Changing a nanobody against a Methylobacterium DUF6894 protein

The target was a DUF6894 domain-containing protein from an unclassified Methylobacterium, with this sequence: MRFHFDLTDGRTTMSDVKGAEAADLGQAIDQAELVIEELRGAGELLDVDGPWDLLIRDAEGRVLHRMPVVRTD

The starting binder was this nanobody, numbered sequentially rather than by an antibody scheme: QVQLQESGGGLVQAGDSLRLSCTTSGSTSSIRAMGWFRQAPGEEREFGASINRRDMVNYADSVKGRFTISRDNAKNTVYLQMNSLKAEDTAVYYCAAALRGGLRGLENADYWGQGTQVTVSS

Every structure and every shift in binding described here came from prediction, and none was measured.

The first design changed the binder's methionine 56 to tryptophan and leucine 103 to arginine, and it was predicted to bind worse than its parent, the starting nanobody. Met56, in CDR2, had rested against the target's Leu7, Met14, Ser15, Asp16 and Leu39, while Leu103, in CDR3, had met Met14, Val48 and Trp52. No reliable pose emerged. Extra bulk or a charge among greasy neighbours could have been responsible.

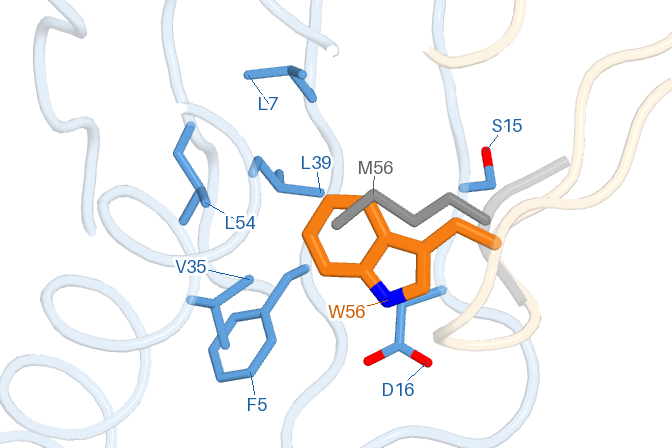
Methionine 56 to tryptophan, with the old side chain gray, the new one orange, and target residues including Phe5, Leu7 and Leu39 blue. Dashes in these pictures mark polar contacts in a single prediction; the text goes by what most predictions agree on, which may be fewer bonds.

Changing asparagine 52 to aspartate and arginine 54 to alanine, both in CDR2, also gave a poorer predicted binder. Arg54 had touched the target's Val35 and formed a salt bridge with Glu38, and Asn52 had grazed Met14, Leu39 and Glu44. The variant could not be placed with confidence, but losing a positive charge and adding a negative one plausibly suited those glutamates badly.

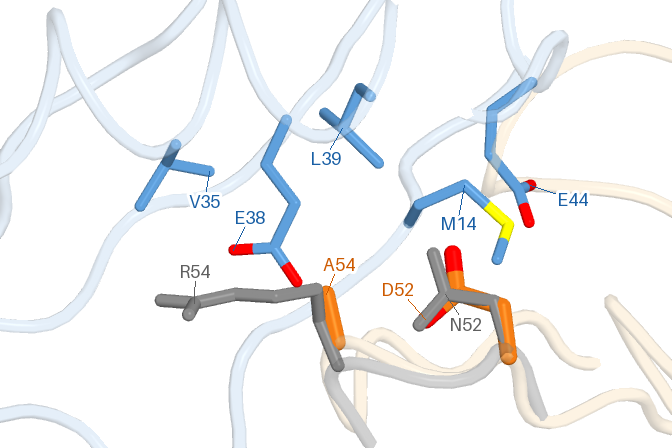
Arginine 54 to alanine and asparagine 52 to aspartate, laid onto the parent's pose near target Val35, Glu38 and Glu44.

Next came asparagine 52 to arginine with asparagine 58 to serine, which left predicted binding about the same. Arg52 lay against the target's Met14 and made a salt bridge with Glu44. Ser58, also in CDR2, kept that position's contact with Met14 and added a hydrogen bond to the backbone of target Thr13. The extra contacts brought no clear advantage, and the parent stayed.

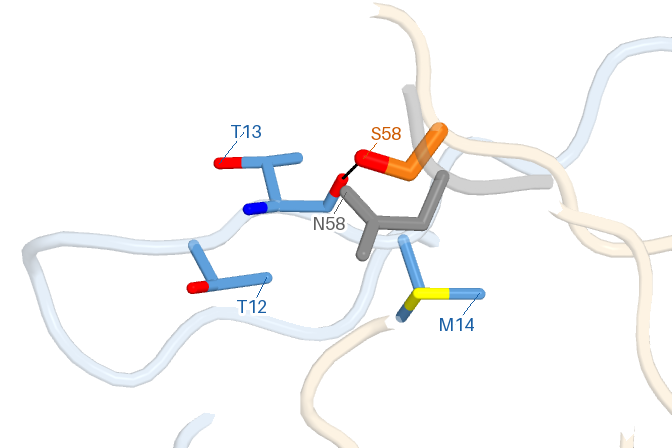
Asparagine 58 to serine beside target Thr12, Thr13 and Met14.

In CDR3, arginine 100 to isoleucine with leucine 103 to tyrosine was predicted to destabilize the complex. Arg100 had only brushed the target's Gly43 and Leu46, whereas Leu103 had sat against a hydrophobic patch. A tyrosine ring may have been too large there, although without a trustworthy pose or a single change to compare, that remained a guess.

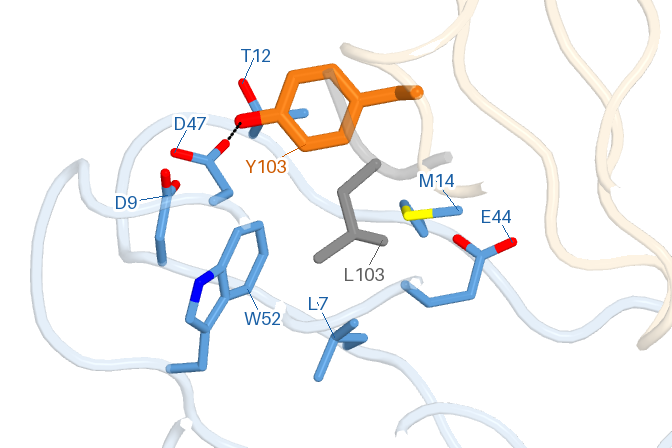
Leucine 103 to tyrosine among target residues including Leu7, Met14 and Trp52.

The design with arginine 54 to glycine and valine 57 to lysine was predicted to bind worse. In the parent, Val57 of CDR2 had paired backbone to backbone with Ser15, on a target strand, and touched Val17. The new pose was uncertain. Glycine could not supply the salt bridge to target Glu38, and lysine favors strand geometry less than valine does, so either might have hurt.

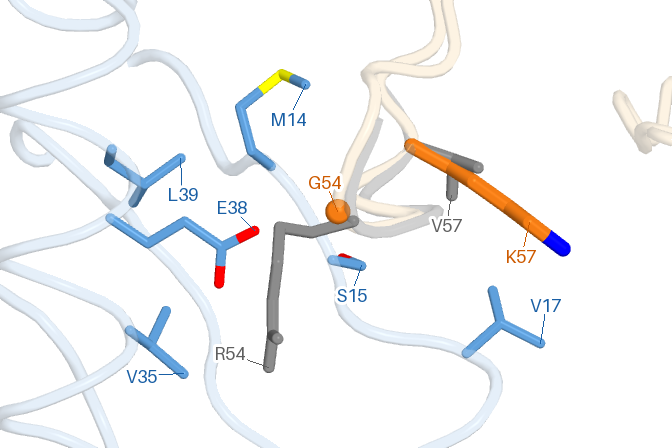
Valine 57 to lysine and arginine 54 to glycine, laid onto the parent's pose near target Ser15, Val17 and Glu38.

A single change in CDR1, methionine 34 to valine, made little difference to predicted binding. Neither side chain kept up any contact with the target, which probably explained the indifference. The change was not kept.

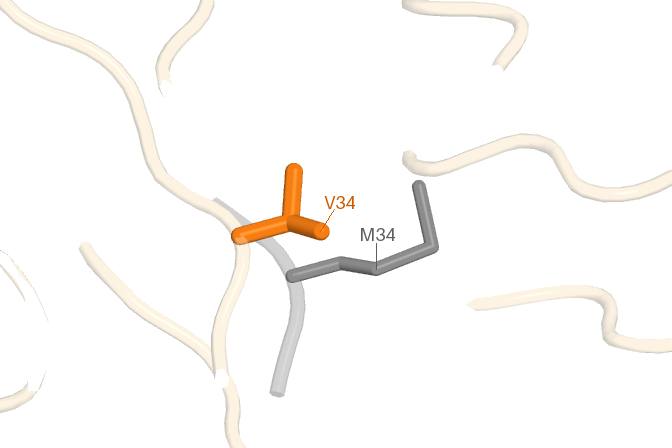
Methionine 34 to valine, with no target residue near enough to draw.

With asparagine 52 to valine and methionine 56 to leucine, the nanobody was predicted to bind about as well as the parent. Val52 settled against the target's Met14. Leu56 still reached Leu7, Met14 and Asp16 but gave up Ser15 and Leu39, and the binder's Val57 lost touch with target Val17. Gains and losses may have cancelled, and neither change went forward.

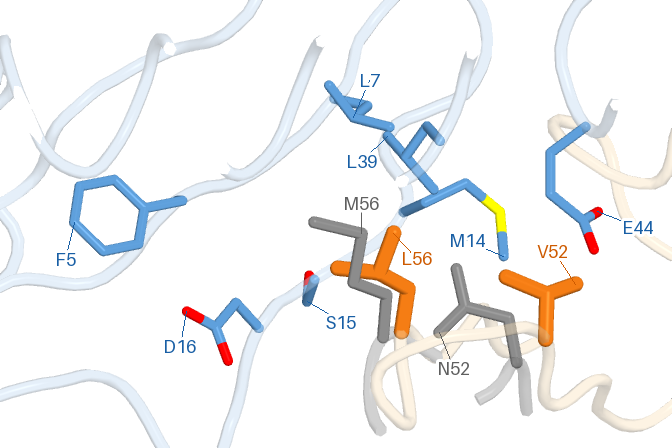
Methionine 56 to leucine and asparagine 52 to valine near target Leu7, Met14, Asp16 and Leu39.

Arginine 32 to tyrosine with arginine 100 to tyrosine again produced a comparable predicted binder. Arg32, in CDR1, had hydrogen-bonded to the backbone of the target's Ala42. Now the nanobody sat differently, with Tyr32 against target Leu39 and Glu44, and Tyr100 against Leu7 and Met14. The rings had found hydrophobic surface without a net benefit, so the parent remained.

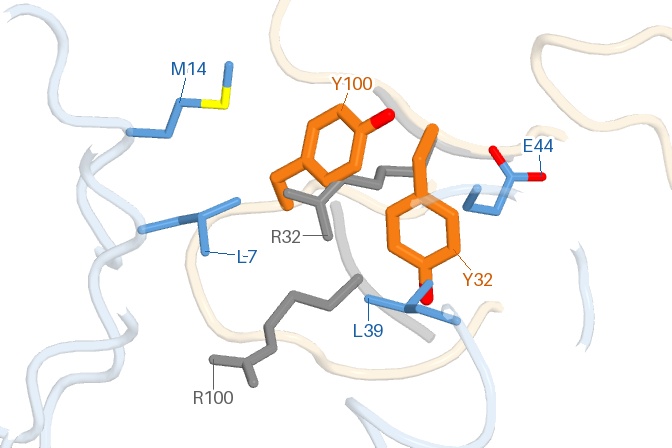
Arginine 100 to tyrosine and arginine 32 to tyrosine near target Leu7, Met14, Leu39 and Glu44, with the old binder laid onto the new pose.

Changing arginine 32 to lysine was predicted neither to stabilize nor to destabilize the complex appreciably. Lysine kept the charge but only skimmed the target's Ala42 and Glu44, suggesting that arginine's hydrogen bond had been worth little. The starting nanobody was still the parent.

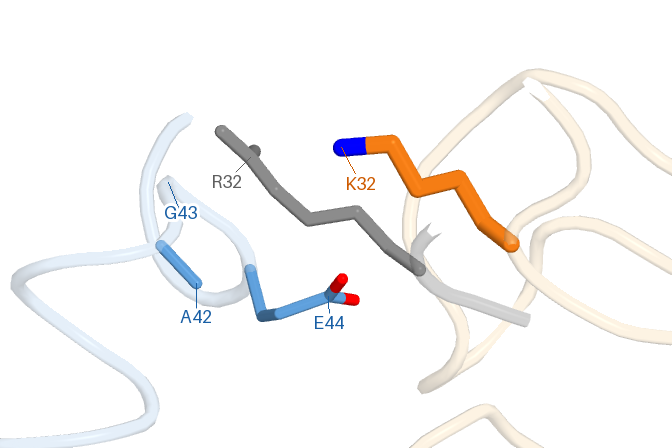
Arginine 32 to lysine beside target Ala42, Gly43 and Glu44.

Then came asparagine 58 to valine, and this design was predicted to bind far better. Both side chains lay against the target's Met14, so the contact partner alone did not explain the size of the gain. Valine presumably made a better neighbour for methionine than a polar amide did, and its branched shape may have steadied the strand pairing at the adjacent Val57. This design became the parent.

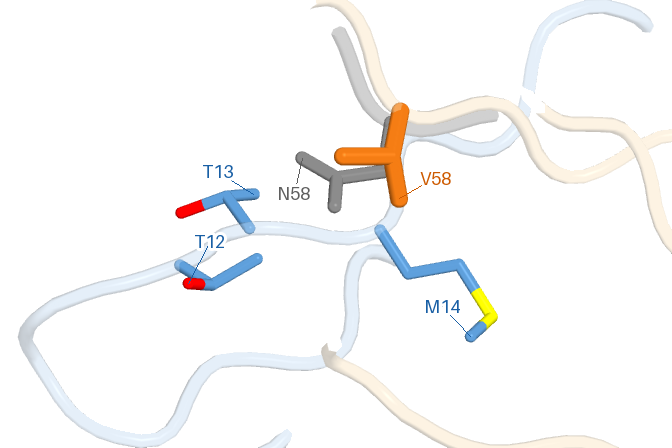
Asparagine 58 to valine beside target Thr12, Thr13 and Met14.

On that background, glycine 101 to asparagine with arginine 104 to aspartate, both in CDR3, gave a poorer predicted binder. Position 101 just grazed the target's Gly43 and Glu44 either way. Arg104 had formed a salt bridge with target Asp9, despite the like charge of Arg11 nearby, while Asp104 held no lasting contact. The charge reversal seemed the likelier cause, though it was not tested alone.

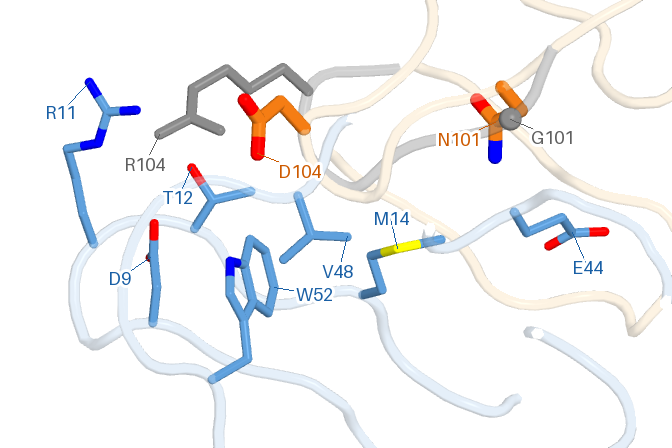
Arginine 104 to aspartate and glycine 101 to asparagine near target Asp9, Arg11 and Glu44.

Valine 57 to isoleucine with leucine 103 to methionine was predicted to destabilize the complex. Ile57 preserved the backbone hydrogen bond with the target's Ser15 but lost the contact with Val17. Met103 touched the same target residues as leucine had in this parent: Leu7, Thr8, Asp9, Met14 and Trp52. The lost contact offered one explanation, but methionine's greater flexibility could also have mattered.

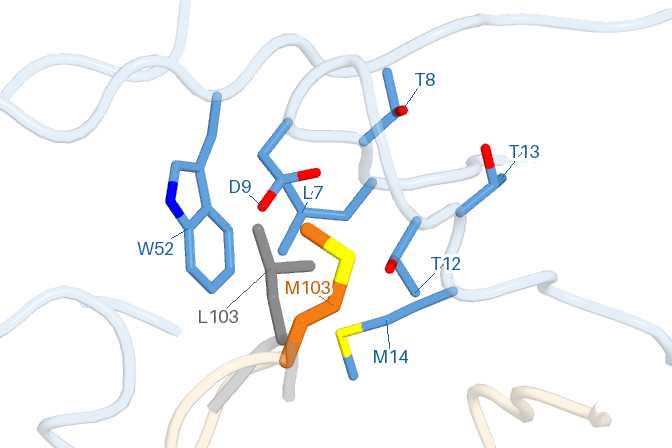
Leucine 103 to methionine among target residues including Leu7, Asp9, Met14 and Trp52.

Combining methionine 34 to valine with valine 58 to aspartate made a far poorer predicted binder, with no dependable pose. Because the change at 34 had been harmless alone in the starting nanobody, suspicion fell on Asp58. A carboxylate is costly to strip of water, and the target's Met14 could have offered little in return.

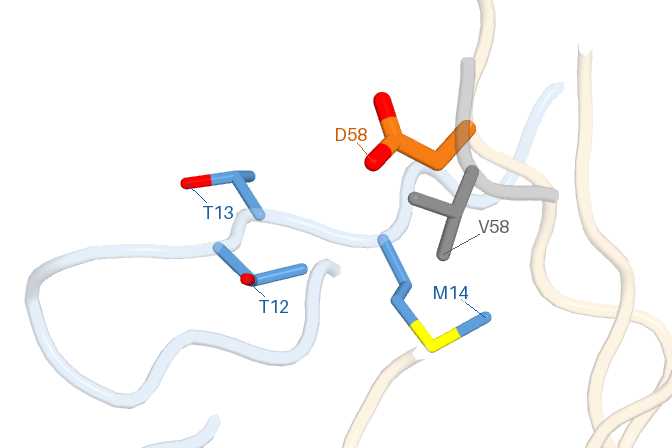
Valine 58 to aspartate beside target Thr12, Thr13 and Met14.

Methionine 56 to phenylalanine left predicted binding roughly level. The ring kept methionine's contacts with the target's Leu7, Met14, Asp16 and Leu39 and added Ser15 and Val35. Elsewhere, the binder's Arg32 came off Ala42, and its Arg104 traded the Asp9 salt bridge for contact with target Asp47. An aromatic ring evidently could fit at 56, but the parent was retained.

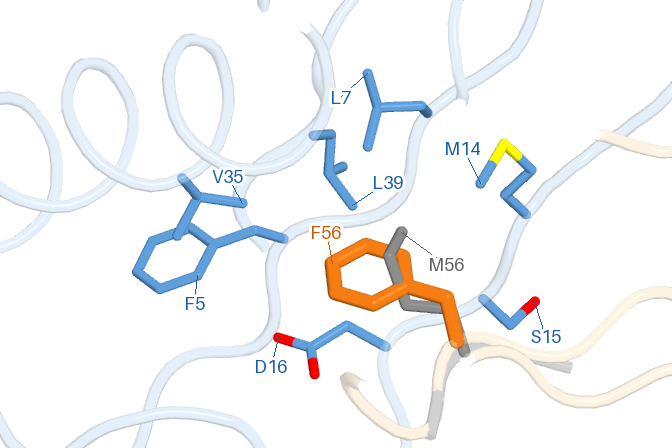
Methionine 56 to phenylalanine among target residues including Leu7, Met14, Val35 and Leu39.

Asparagine 52 to valine, now by itself, was predicted to bind far worse. Asn52 had leaned on the target's Glu44 in this parent, and the variant found no convincing pose. Valine had been tolerated earlier, alongside Leu56 and Asn58, so a simple need for polarity could not be the whole story. The effect seemed to depend on the rest of CDR2.

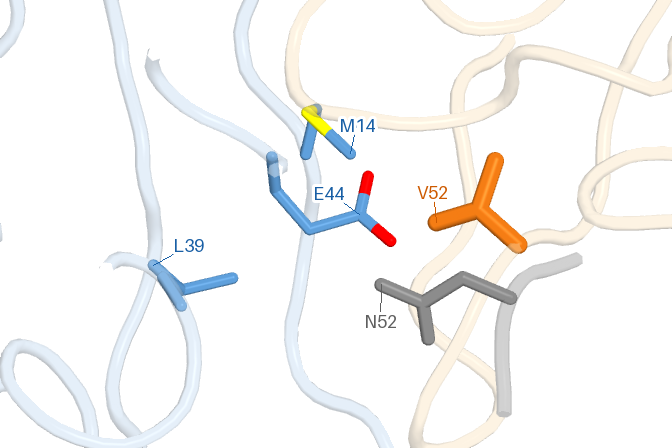
Asparagine 52 to valine near target Met14, Leu39 and Glu44.

Pairing asparagine 52 to valine with glycine 102 to arginine was likewise predicted to destabilize the complex greatly. The backbone of Gly102, in CDR3, had hydrogen-bonded to the target's Glu44, and the new arrangement was too uncertain to read. Val52 alone had already caused a large loss, so this showed only that Arg102 did not rescue it.

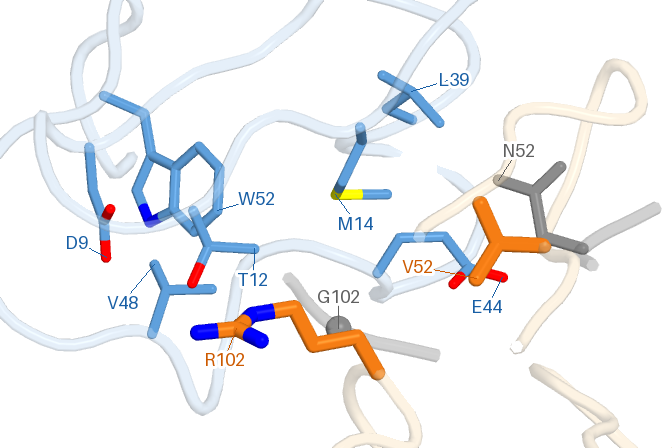
Glycine 102 to arginine and asparagine 52 to valine near target Asp9, Met14, Glu44 and Trp52.

Changing methionine 56 to tyrosine and arginine 100 to glycine gave a better predicted binder. Tyr56 kept methionine's partners, added the target's Phe5 and Ser15, and hydrogen-bonded to the Phe5 backbone, something a phenylalanine side chain could not do. Gly100 gave up a salt bridge with target Asp47. The binder's Leu103 gained a backbone hydrogen bond to Glu44 while leaving Trp52, and its Arg32 and Arg54 slipped off Ala42 and Val35, respectively. The hydroxyl, a more pliable CDR3, or both may have helped, and the pair went forward into the new parent.

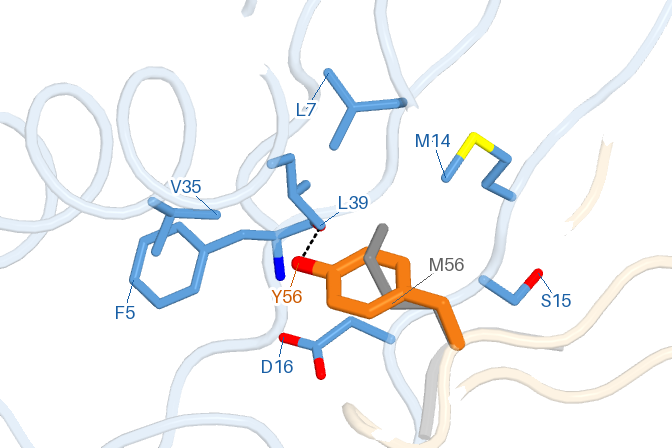
Methionine 56 to tyrosine among target residues including Phe5, Leu7, Met14 and Leu39.

Arginine 32 to asparagine with leucine 103 to serine was predicted to stabilize the complex further. Arg32 had no steady partner by then, whereas Asn32 hydrogen-bonded to the target's Glu44. Ser103 kept leucine's contact with Met14 and its backbone bond to Glu44, and added a side-chain hydrogen bond to that glutamate. The binder's Gly101 also paired with the backbone of target Ala42, and Arg104 reached Trp52. Small polar groups apparently suited Glu44, though their separate shares were unknown. This became the parent.

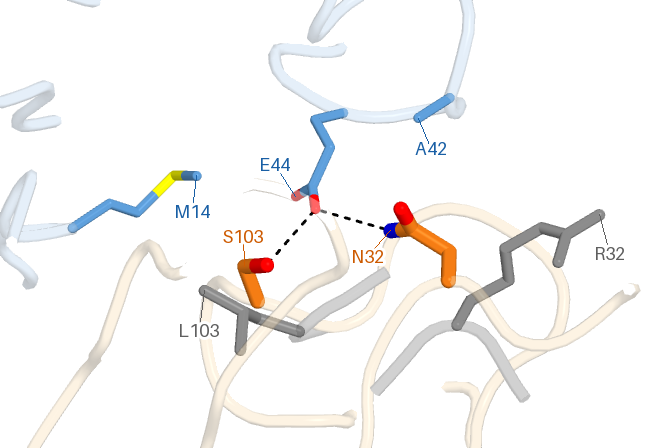
Leucine 103 to serine and arginine 32 to asparagine near target Met14, Ala42 and Glu44.

With valine 57 to leucine and serine 103 to asparagine, the design was predicted to bind worse. Leu57 maintained the contacts with the target's Ser15 and Val17. Asn103 still touched Met14, but neither its backbone nor its side chain bonded to Glu44. That loss was the visible suspect, although a cost from leucine could not be excluded.

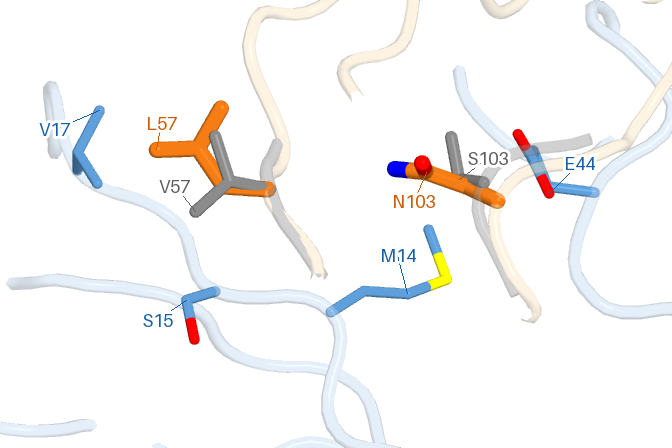
Valine 57 to leucine and serine 103 to asparagine near target Met14, Ser15, Val17 and Glu44.

The best design overall therefore carried Asn32, Tyr56, Val58, Gly100 and Ser103. It was predicted to bind far better than the start, with a confidently modelled interface, and had this sequence: QVQLQESGGGLVQAGDSLRLSCTTSGSTSSINAMGWFRQAPGEEREFGASINRRDYVVYADSVKGRFTISRDNAKNTVYLQMNSLKAEDTAVYYCAAALGGGSRGLENADYWGQGTQVTVSS

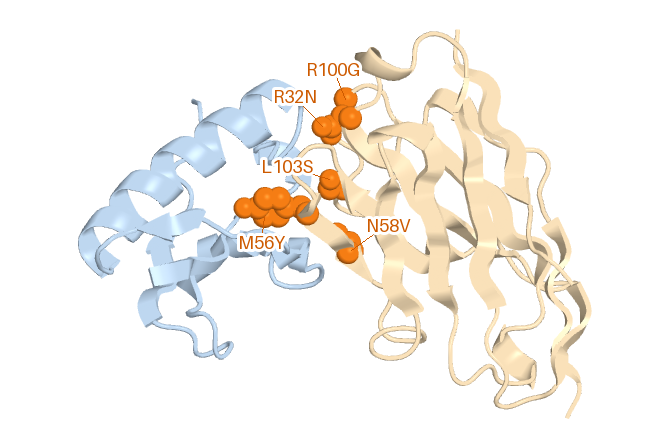
The whole final complex, with the target pale blue, the binder pale orange, and side chains that differ from the start as orange spheres.

Taken together, the predictions favored a CDR2 that paired with the target's strand at Ser15 and covered the hydrophobic surface around Met14. The clearest preference was for a small, branched hydrophobe at binder position 58, against target Thr12 and Met14. Valine also suited 57, and at 56 tyrosine combined broad packing with a hydrogen bond to the target's Phe5 backbone.

Around that core, they favored small hydrogen-bond donors at binder positions 32 and 103 facing target Glu44, with a glycine-rich CDR3 whose backbone reached Ala42. Complementary charges completed the interface: the binder's Arg54 with Glu38, its Asp55 with Lys18, and its Arg104 with Asp9 and Asp49.

They argued against aspartate at 58, and against valine at 52 once Val58 was present. More tentatively, since these changes came in pairs, they disfavored tryptophan at 56, arginine, tyrosine, methionine or asparagine at 103, replacing Val57, and removing the positive charge at 54 or 104.